# Minibinder mutants against 3-hydroxyacyl-thioester dehydratase Z

The target is 3-hydroxyacyl-thioester dehydratase Z.

Target sequence: MTTIYSSAEQLLAAEGQDLGATDWIEIDQARVNLFAEATGDHQWIHVDPVRAASGPFGGCIAHGYLTLSLVNLFLPQLIQVDNLRMGVNYGCDRVRFPAPVKVGARIRGRGEVVRVEQVGAAVQATVRVSVEIEGGERPGCVVDTISRYTFN

Starting binder sequence: REEIIARLEELLEELEEYYAELKDLVENGDEYTELKYFYPYANARDTIEDIEEVISAYYSGDDSYSDSELEELAEDAEMVARVAYKALYINR

A model of the two together, with the target as the first chain:
């Protein structure tokens, strides 16, 4: 269920809001291989299933940056801000990759609004997204995403 | 609030012990050992830094951390410690 904000006042009041979680998606080898090709990161732990099967993870794992990149797939499912003159993805603060995401795992995005502040004419929101791994103790990625919104 | 800080201080002590052992494994191990222990090592390091920041703020009178934020850190630190313990002593 997507949480919707339609004014600066609503968003400024949202600090601490639980945004819930998306549906699960599977990370398959094909997606990991495409990411490796796009970025040039062909380390064996990502793209060599034979070698990785004997490795410490028991199979290939996704790139940490792939899990971070998928946050933009999850964010629109968690939060929507309407009535905008402009909204931009300004950046990220802290990013961590606490656990490996094995190929074949299912992941989802869980969100929380951790900070909202007025910055000039814009409202800046920091949304923490945790890329959860089904059955895992630790997420595959935790990131504080920063967006700036100017309302009509 | 004081009770959560005391809990964090205990967790810090525990994590520092695990971190010292994990650091040795990662820095002095072969590629397999480095990969095997990297995540518990990195998680312990980051969590120690987070706890130290919060403890320093508390004793300097900085009250910008809410009780909820402190509780979340303590719960996370307990999980990080549990994972580190399993990696070091259970799943060796």
């Amino acid at each position: 269920m997507t949480t919707i904000y339609s004014s600066a006042e609503q968003l400024l009041a949202a600090e601490g809001q639980d945004l819930g979680a998306t549906d699960w998606i599977e990370i398959d080898q094909a997606r990991v291989n495409l990411f490796a090709e796009a970025t040039g990161d062909h380390q064996w732990i990502h793209v060599d299933p034979v070698r990785a099967a004997s490795g410490p993870f028991g199979g290939c794992i996704a790139h940490g940056y792939l899990t971070l990149s998928l946050v933009n797939l999850f964010l629109p499912q968690l939060i929507q801000v309407d009535n905008l003159r402009m909204g931009v993805n300004y950046g990220c603060d802290r990013v961590r990759f606490p656990a490996p995401v094995k190929v074949g795992a299912r992941i989802r995005g869980r969100g929380e609004v951790v900070r909202v502040e007025q910055v000039g004419a814009a409202v800046q929101a920091t949304v923490r997204v945790s890329v959860e791994i089904e059955g895992g103790e630790r997420p595959g990625c935790v990131v504080d995403t920063i967006s700036r919104y100017t309302f009509n | 609030r004081e009770e959560i800080i005391a809990r964090l201080e205990e967790l810090l002590e525990e994590l520092e012990e695990y971190y010292a052992e994990l650091k040795d494994l990662v820095e002095n191990g072969d590629e397999y050992t480095e990969l095997k222990y990297f995540y518990p090592y990195a998680n312990a390091r980051d969590t120690i830094e987070d706890i130290e920041e919060v403890i320093s703020a508390y004793y300097s009178g900085d009250d910008s951390y809410s009780d909820s934020e402190l509780e979340e850190l303590a719960e996370d630190a307990e999980m990080v410690a549990r994972v580190a313990y399993k990696a070091l002593y259970i799943n060796r």

All structures and binding outcomes here are computed predictions, not measurements.

## The target's E137–R138 loop

What do F38M and M79Q do to the starting binder? F38, on binder helix 2, has no steady contact with the target, while M79, on helix 3, rests against target R138.

Result: Predicted affinity is higher, and this mutant becomes the incumbent, the design to beat. Q79 touches target E137 and R138 and hydrogen-bonds to both, using the backbone of E137. Binder L35 also gains contact with target I45, while M38 stays unengaged. An amide plausibly suits this charged loop better than methionine, though neither edit is tested alone.

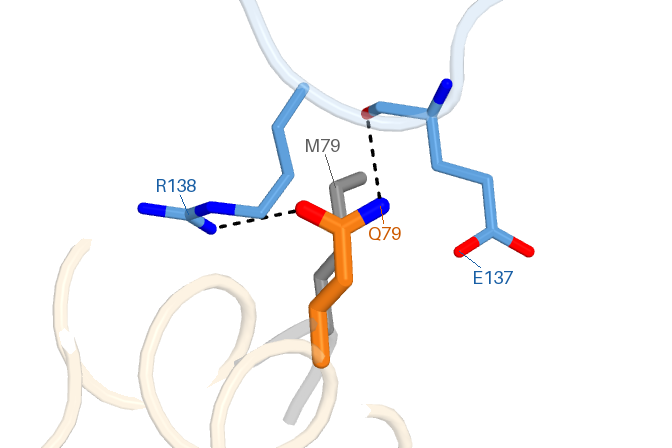
M79Q beside target E137 and R138, with the old side chain gray, the new one orange and target residues blue. Throughout, dashed lines are the polar contacts of just the one model drawn; the description keeps to bonds found in a majority of the models.

## Helix 2 and the target loops around P56 and P98

How does the binder respond to K36L, Y39V and N43D? All lie on helix 2. K36 grazes target P56, Y39 lies against target F57, P98, A99 and P100, and N43 touches target P98 and hydrogen-bonds to its backbone.

Result: The mutant is far inferior by the score, with no reliable placement on the target. Valine may be too short to cover the nonpolar patch, and aspartate cannot donate a hydrogen bond as asparagine can. Either could contribute.

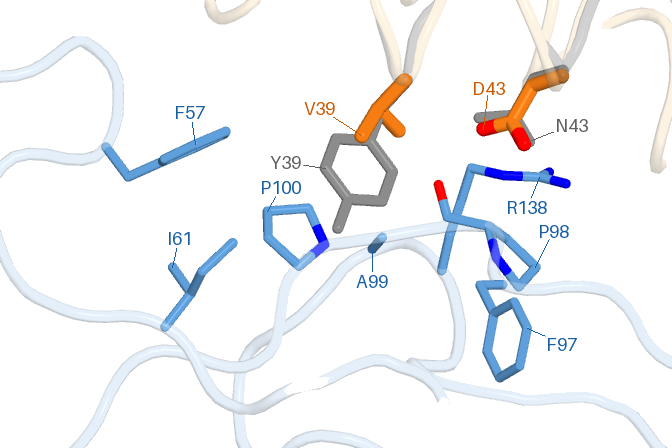
Y39V and N43D, overlaid on the earlier design's pose, with target F57, I61, F97 to P100 and R138.

What happens with Y32F and L35R? On helix 2, Y32 lies over target G55 and P56, and L35 nestles among target W44, I45, P56 and F57.

Result: Predicted affinity falls sharply, and the binding arrangement becomes uncertain. Putting a long, charged arginine among nonpolar residues seems the likelier cause, but the loss of the tyrosine hydroxyl cannot be judged separately.

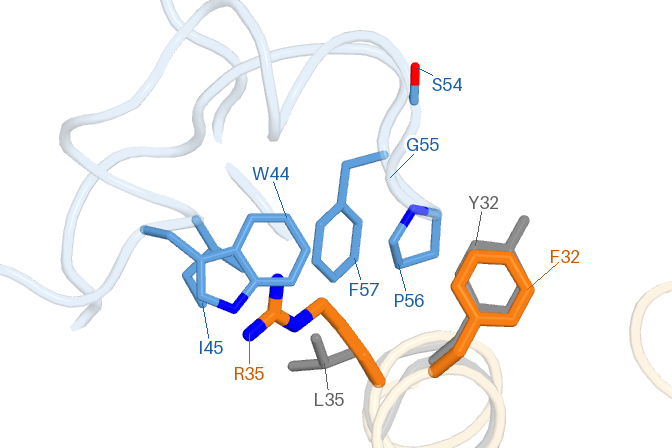
L35R and Y32F, overlaid on the earlier design's pose, with target W44, I45 and S54 to F57.

What follows from K36N with Y39Q? K36 only brushes target P56, whereas Y39 spans target F57 and P98 to P100.

Result: This pair is far inferior by the score, and no trustworthy complex emerges. Glutamine lacks a flat ring to lay against prolines and phenylalanine, which probably matters more than the change at the lightly engaged position 36.

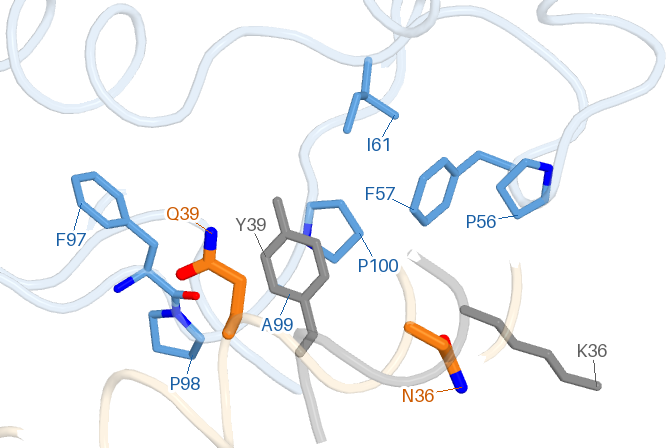
Y39Q and K36N with target P56, F57, I61 and F97 to P100.

Where do Y32H, N43M and D50S lead? Along helix 2, Y32 covers target G55 and P56, N43 bonds to the backbone of target P98, and D50 forms salt bridges with target R94 and R96.

Result: Predicted affinity is much lower, and the binder has no well-defined position. Methionine lacks the amide and serine lacks the charge, while histidine offers a smaller ring. Several anchors may weaken at once.

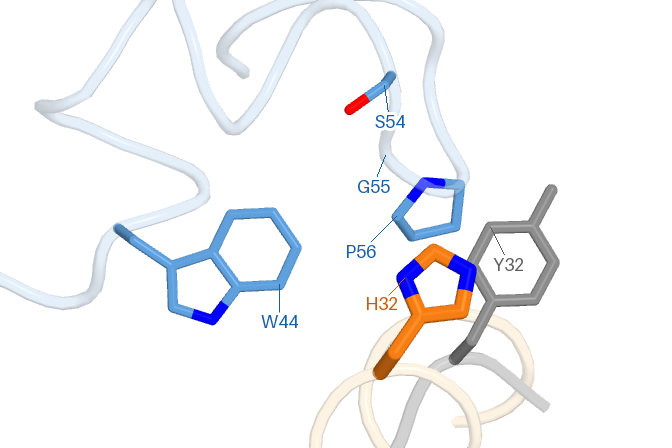
Y32H with target W44, S54, G55 and P56.

What about Y39H, D50M and V83Y? Y39 sits on the target's F57 and P98 to P100 patch, D50 pairs with target R94 and R96, and V83, on helix 3, just reaches target E137.

Result: The incumbent remains superior by the score. H39 keeps the tyrosine's partners, but M50 loses the salt bridges. Y83 bonds to the backbone of target P98 and touches target R138. Elsewhere, binder K36 settles on target P56 and N43 bonds to target R138, but binder E31 loses target W44 and D46 no longer lies against target R96. The losses at both ends of helix 2 appear to outweigh the gains.

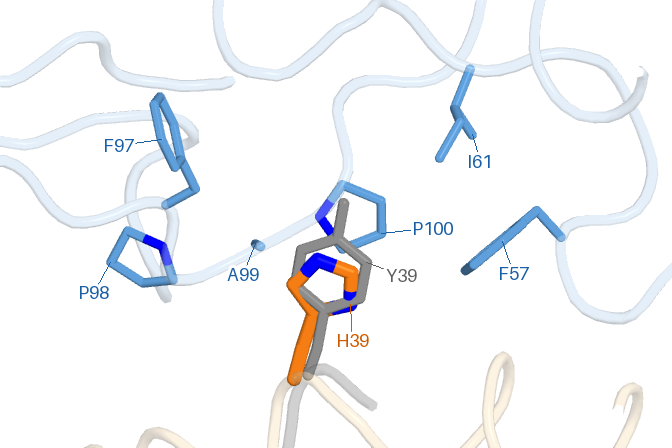
Y39H with target F57, I61 and F97 to P100.

## The target's R138 and its W44 to P56 region

What does V83L do alone? The helix 3 valine makes only glancing contact with target E137.

Result: Predicted affinity rises, and the mutant takes over as incumbent. L83 lies against target R138, although binder Q79 gives up its packing on target E137. Leucine's extra reach probably lets it meet the hydrocarbon stretch of the arginine side chain.

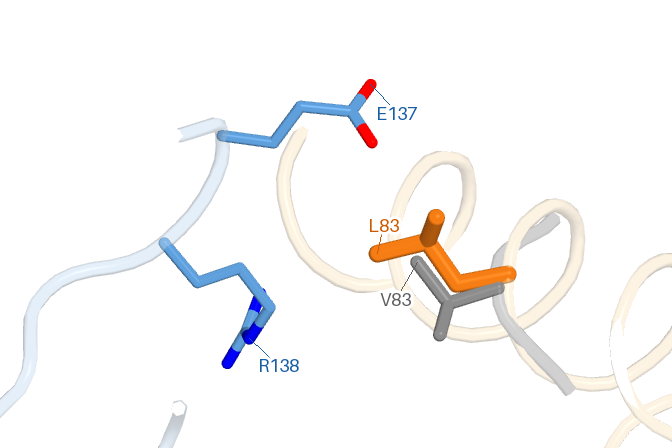
V83L with target E137 and R138.

How do E31L, M38V and L83I fare together? E31, on helix 2, touches and hydrogen-bonds to target W44 and forms a salt bridge with target R51. M38 skims target F57, and L83 leans on target R138.

Result: By the score, this mutant is inferior. L31 still touches target W44 but makes neither polar bond. V38 has no lasting contact, I83 meets target E137 and R138, and binder Y39 loses a contact it has in the incumbent, with target F97. Removing the glutamate's bonds is the most plausible cost, though it is not isolated.

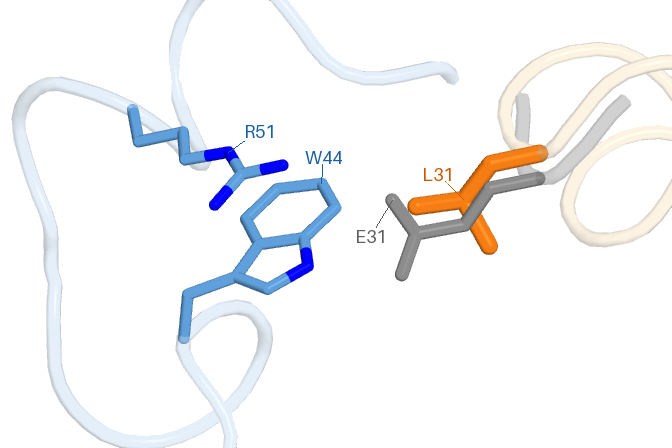
E31L with target W44 and R51.

What is the effect of Y32S? The tyrosine on helix 2 rests on target G55 and P56.

Result: Predicted affinity is lower. S32 makes no steady contact, and neighboring binder E31 stops packing against target W44. As a lone edit, this shows that the tyrosine contributes, probably because its broad ring covers a stretch of loop that serine cannot reach.

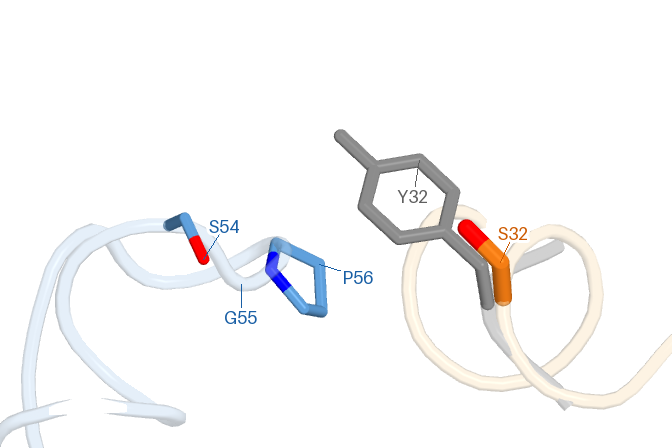
Y32S with target S54, G55 and P56.

## The binder's three helices and its terminal loop

What comes of E14Q and S68K? Neither E14, on helix 1, nor S68, on helix 3, has a steady target partner.

Result: The mutant is about level by the score, so the incumbent stays. Neither new side chain engages the target, which fits the outcome. Binder Y39 loses its contact with target F97 at no evident cost.

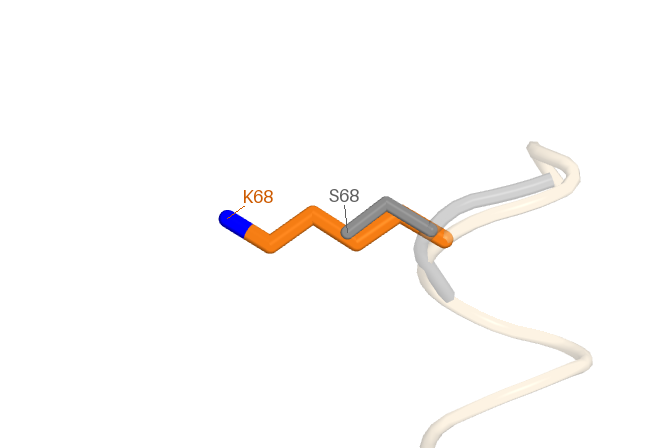
S68K, with no target residue near enough to draw.

What happens when Y39F, N43Q and D46F are combined on helix 2? Y39 covers target F57 and F97 to P100. N43 touches target P98 and bonds to its backbone, and D46 lies along target R96 in a salt bridge.

Result: Predicted affinity drops steeply. F39 keeps target F57, A99 and P100 but loses F97 and P98. Q43 still touches target P98, yet trades the backbone bond for one to target R138. F46 contacts target R96 without a salt bridge. A looser hold on the target's P98 loop may explain the drop, so even conservative edits warrant care here.

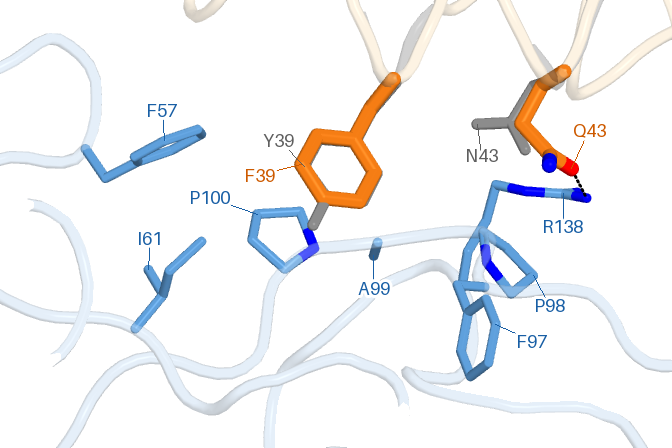
Y39F and N43Q with target F57, I61, F97 to P100 and R138.

How does Y18F compare? This helix 1 tyrosine makes no lasting contact with the target.

Result: Predicted affinity is essentially unchanged, and the edit is not kept. F18 is equally unengaged, so the hydroxyl seems to have no role at the interface.

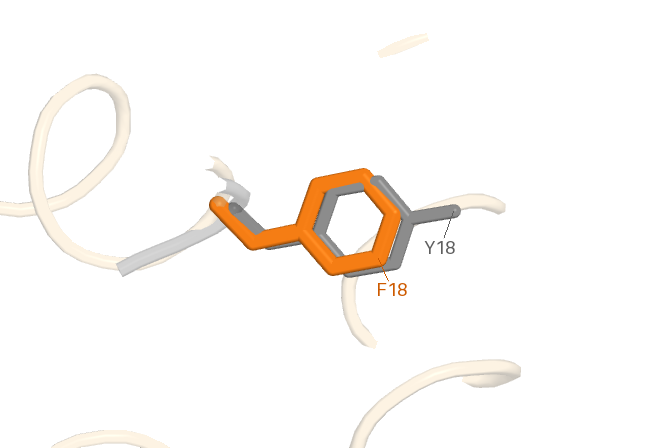
Y18F, with no target residue close enough to show.

What do Y32W and Q79R bring? Y32 lies on target G55 and P56. Q79 hydrogen-bonds to the backbone of target E137 and to target R138, which it also rests against.

Result: The pair is inferior by the score. W32 keeps the tyrosine's contacts and adds target S54. R79 touches target E137 and R138 but loses the hydrogen bonds and brings a positive charge close to R138. Binder Y39 also loses target F97. Repulsion and lost bonds are a likely explanation, leaving the effect of tryptophan unresolved.

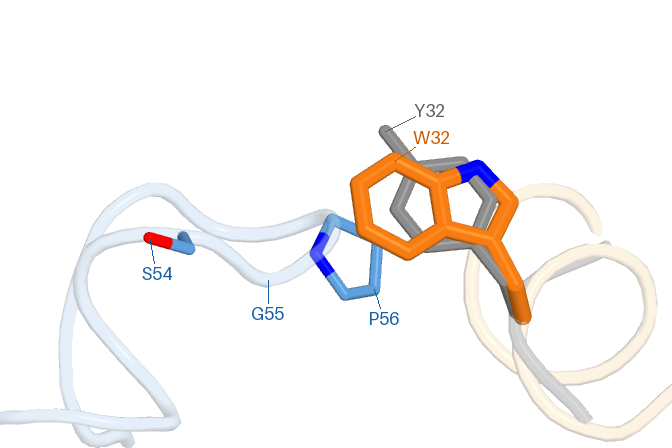
Y32W with target S54, G55 and P56.

How does helix 2 respond to L35H, Y39L and D46G? L35 fits among target W44, I45, P56 and F57, Y39 spans target F57 and F97 to P100, and D46 pairs with target R96.

Result: Predicted affinity is far lower, and no dependable binding geometry is found. Histidine brings polarity to a nonpolar site, leucine removes a ring, and glycine removes a side chain and tends to destabilize helices. Any of these could be responsible.

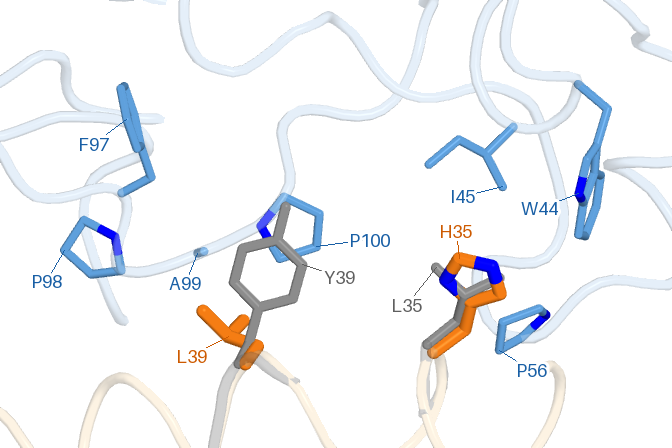
Y39L and L35H, overlaid on the earlier design's pose, with target W44, I45, P56 and F97 to P100.

What does N91D do? N91 sits in the binder's terminal loop, without a steady target contact.

Result: The score barely distinguishes the two designs, and the incumbent is retained. D91 also finds no partner, so its added charge appears to matter little.

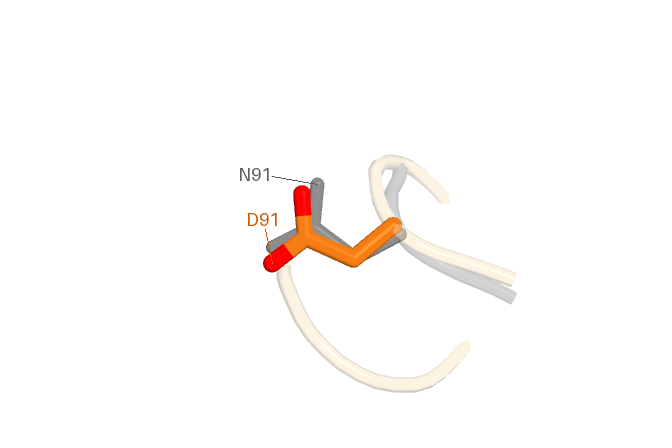
N91D, with no target residue within drawing range.

## The target's strands at R96 and E112

What follows from D46W, S56D and S68K? D46 lies against target R96 and forms a salt bridge with it. Binder S56, on helix 2, and S68, on helix 3, have no steady target contacts.

Result: The mutant is superior by the score and replaces the incumbent. W46 gives up the salt bridge but spreads across target R96, F97 and P98. K68 forms a salt bridge with target E112, binder N43 adds a hydrogen bond to target R138, and D56 remains unengaged.

Tryptophan may help by reaching further than phenylalanine, which touched only target R96 from this position. K68 made no contact when paired with E14Q, so its bridge seems to depend on context. No single edit can be given the credit.

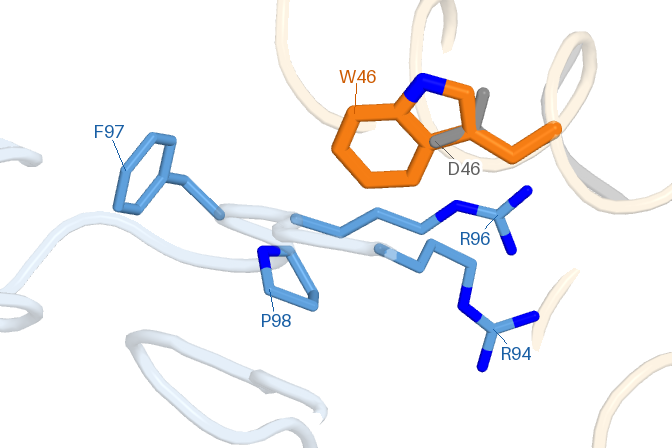
D46W with target R94, R96, F97 and P98.

## What the target wants from a binder

The best design overall carries F38M, D46W, S56D, S68K, M79Q and V83L. Its predicted affinity is far higher than that of the starting binder, and its interface is modelled with confidence.

Final binder sequence: REEIIARLEELLEELEEYYAELKDLVENGDEYTELKYMYPYANARWTIEDIEEVIDAYYSGDDSYSDKELEELAEDAEQVARLAYKALYINR

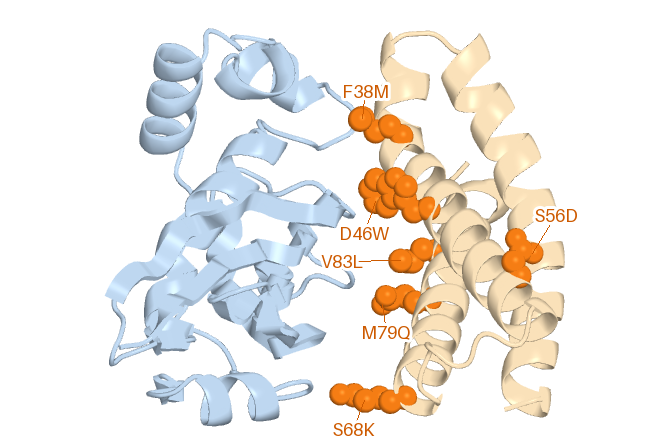
The whole final complex, with the target pale blue, the binder pale orange and side chains that differ from the start as orange spheres.

The predictions favor a nonpolar and aromatic face on binder helix 2: Y32 over target G55 and P56, L35 among target W44, I45, P56 and F57, and Y39 across target F57 and F97 to P100. Every mutant altering L35 or Y39 is inferior by the score, though each also carries other edits. The best design extends this face with W46 on target R96 to P98.

Around that face, they favor matched polar partners: binder E31 for target W44 and R51, N43 for the backbone of target P98, and D50 for target R94 and R96. On helix 3, target R138 is met by acidic D76, neutral Q79 and nonpolar L83, the last supported by a lone edit. Binder K68 can pair with target E112, while edits at binder positions 14, 18 and 91 make little difference.

The predictions argue against shrinking Y32 to serine. Less directly, they discourage charged or polar residues at binder position 35, replacing Y39 or N43, removing the acids at 31 and 50, and placing a positive charge at 79 beside target R138.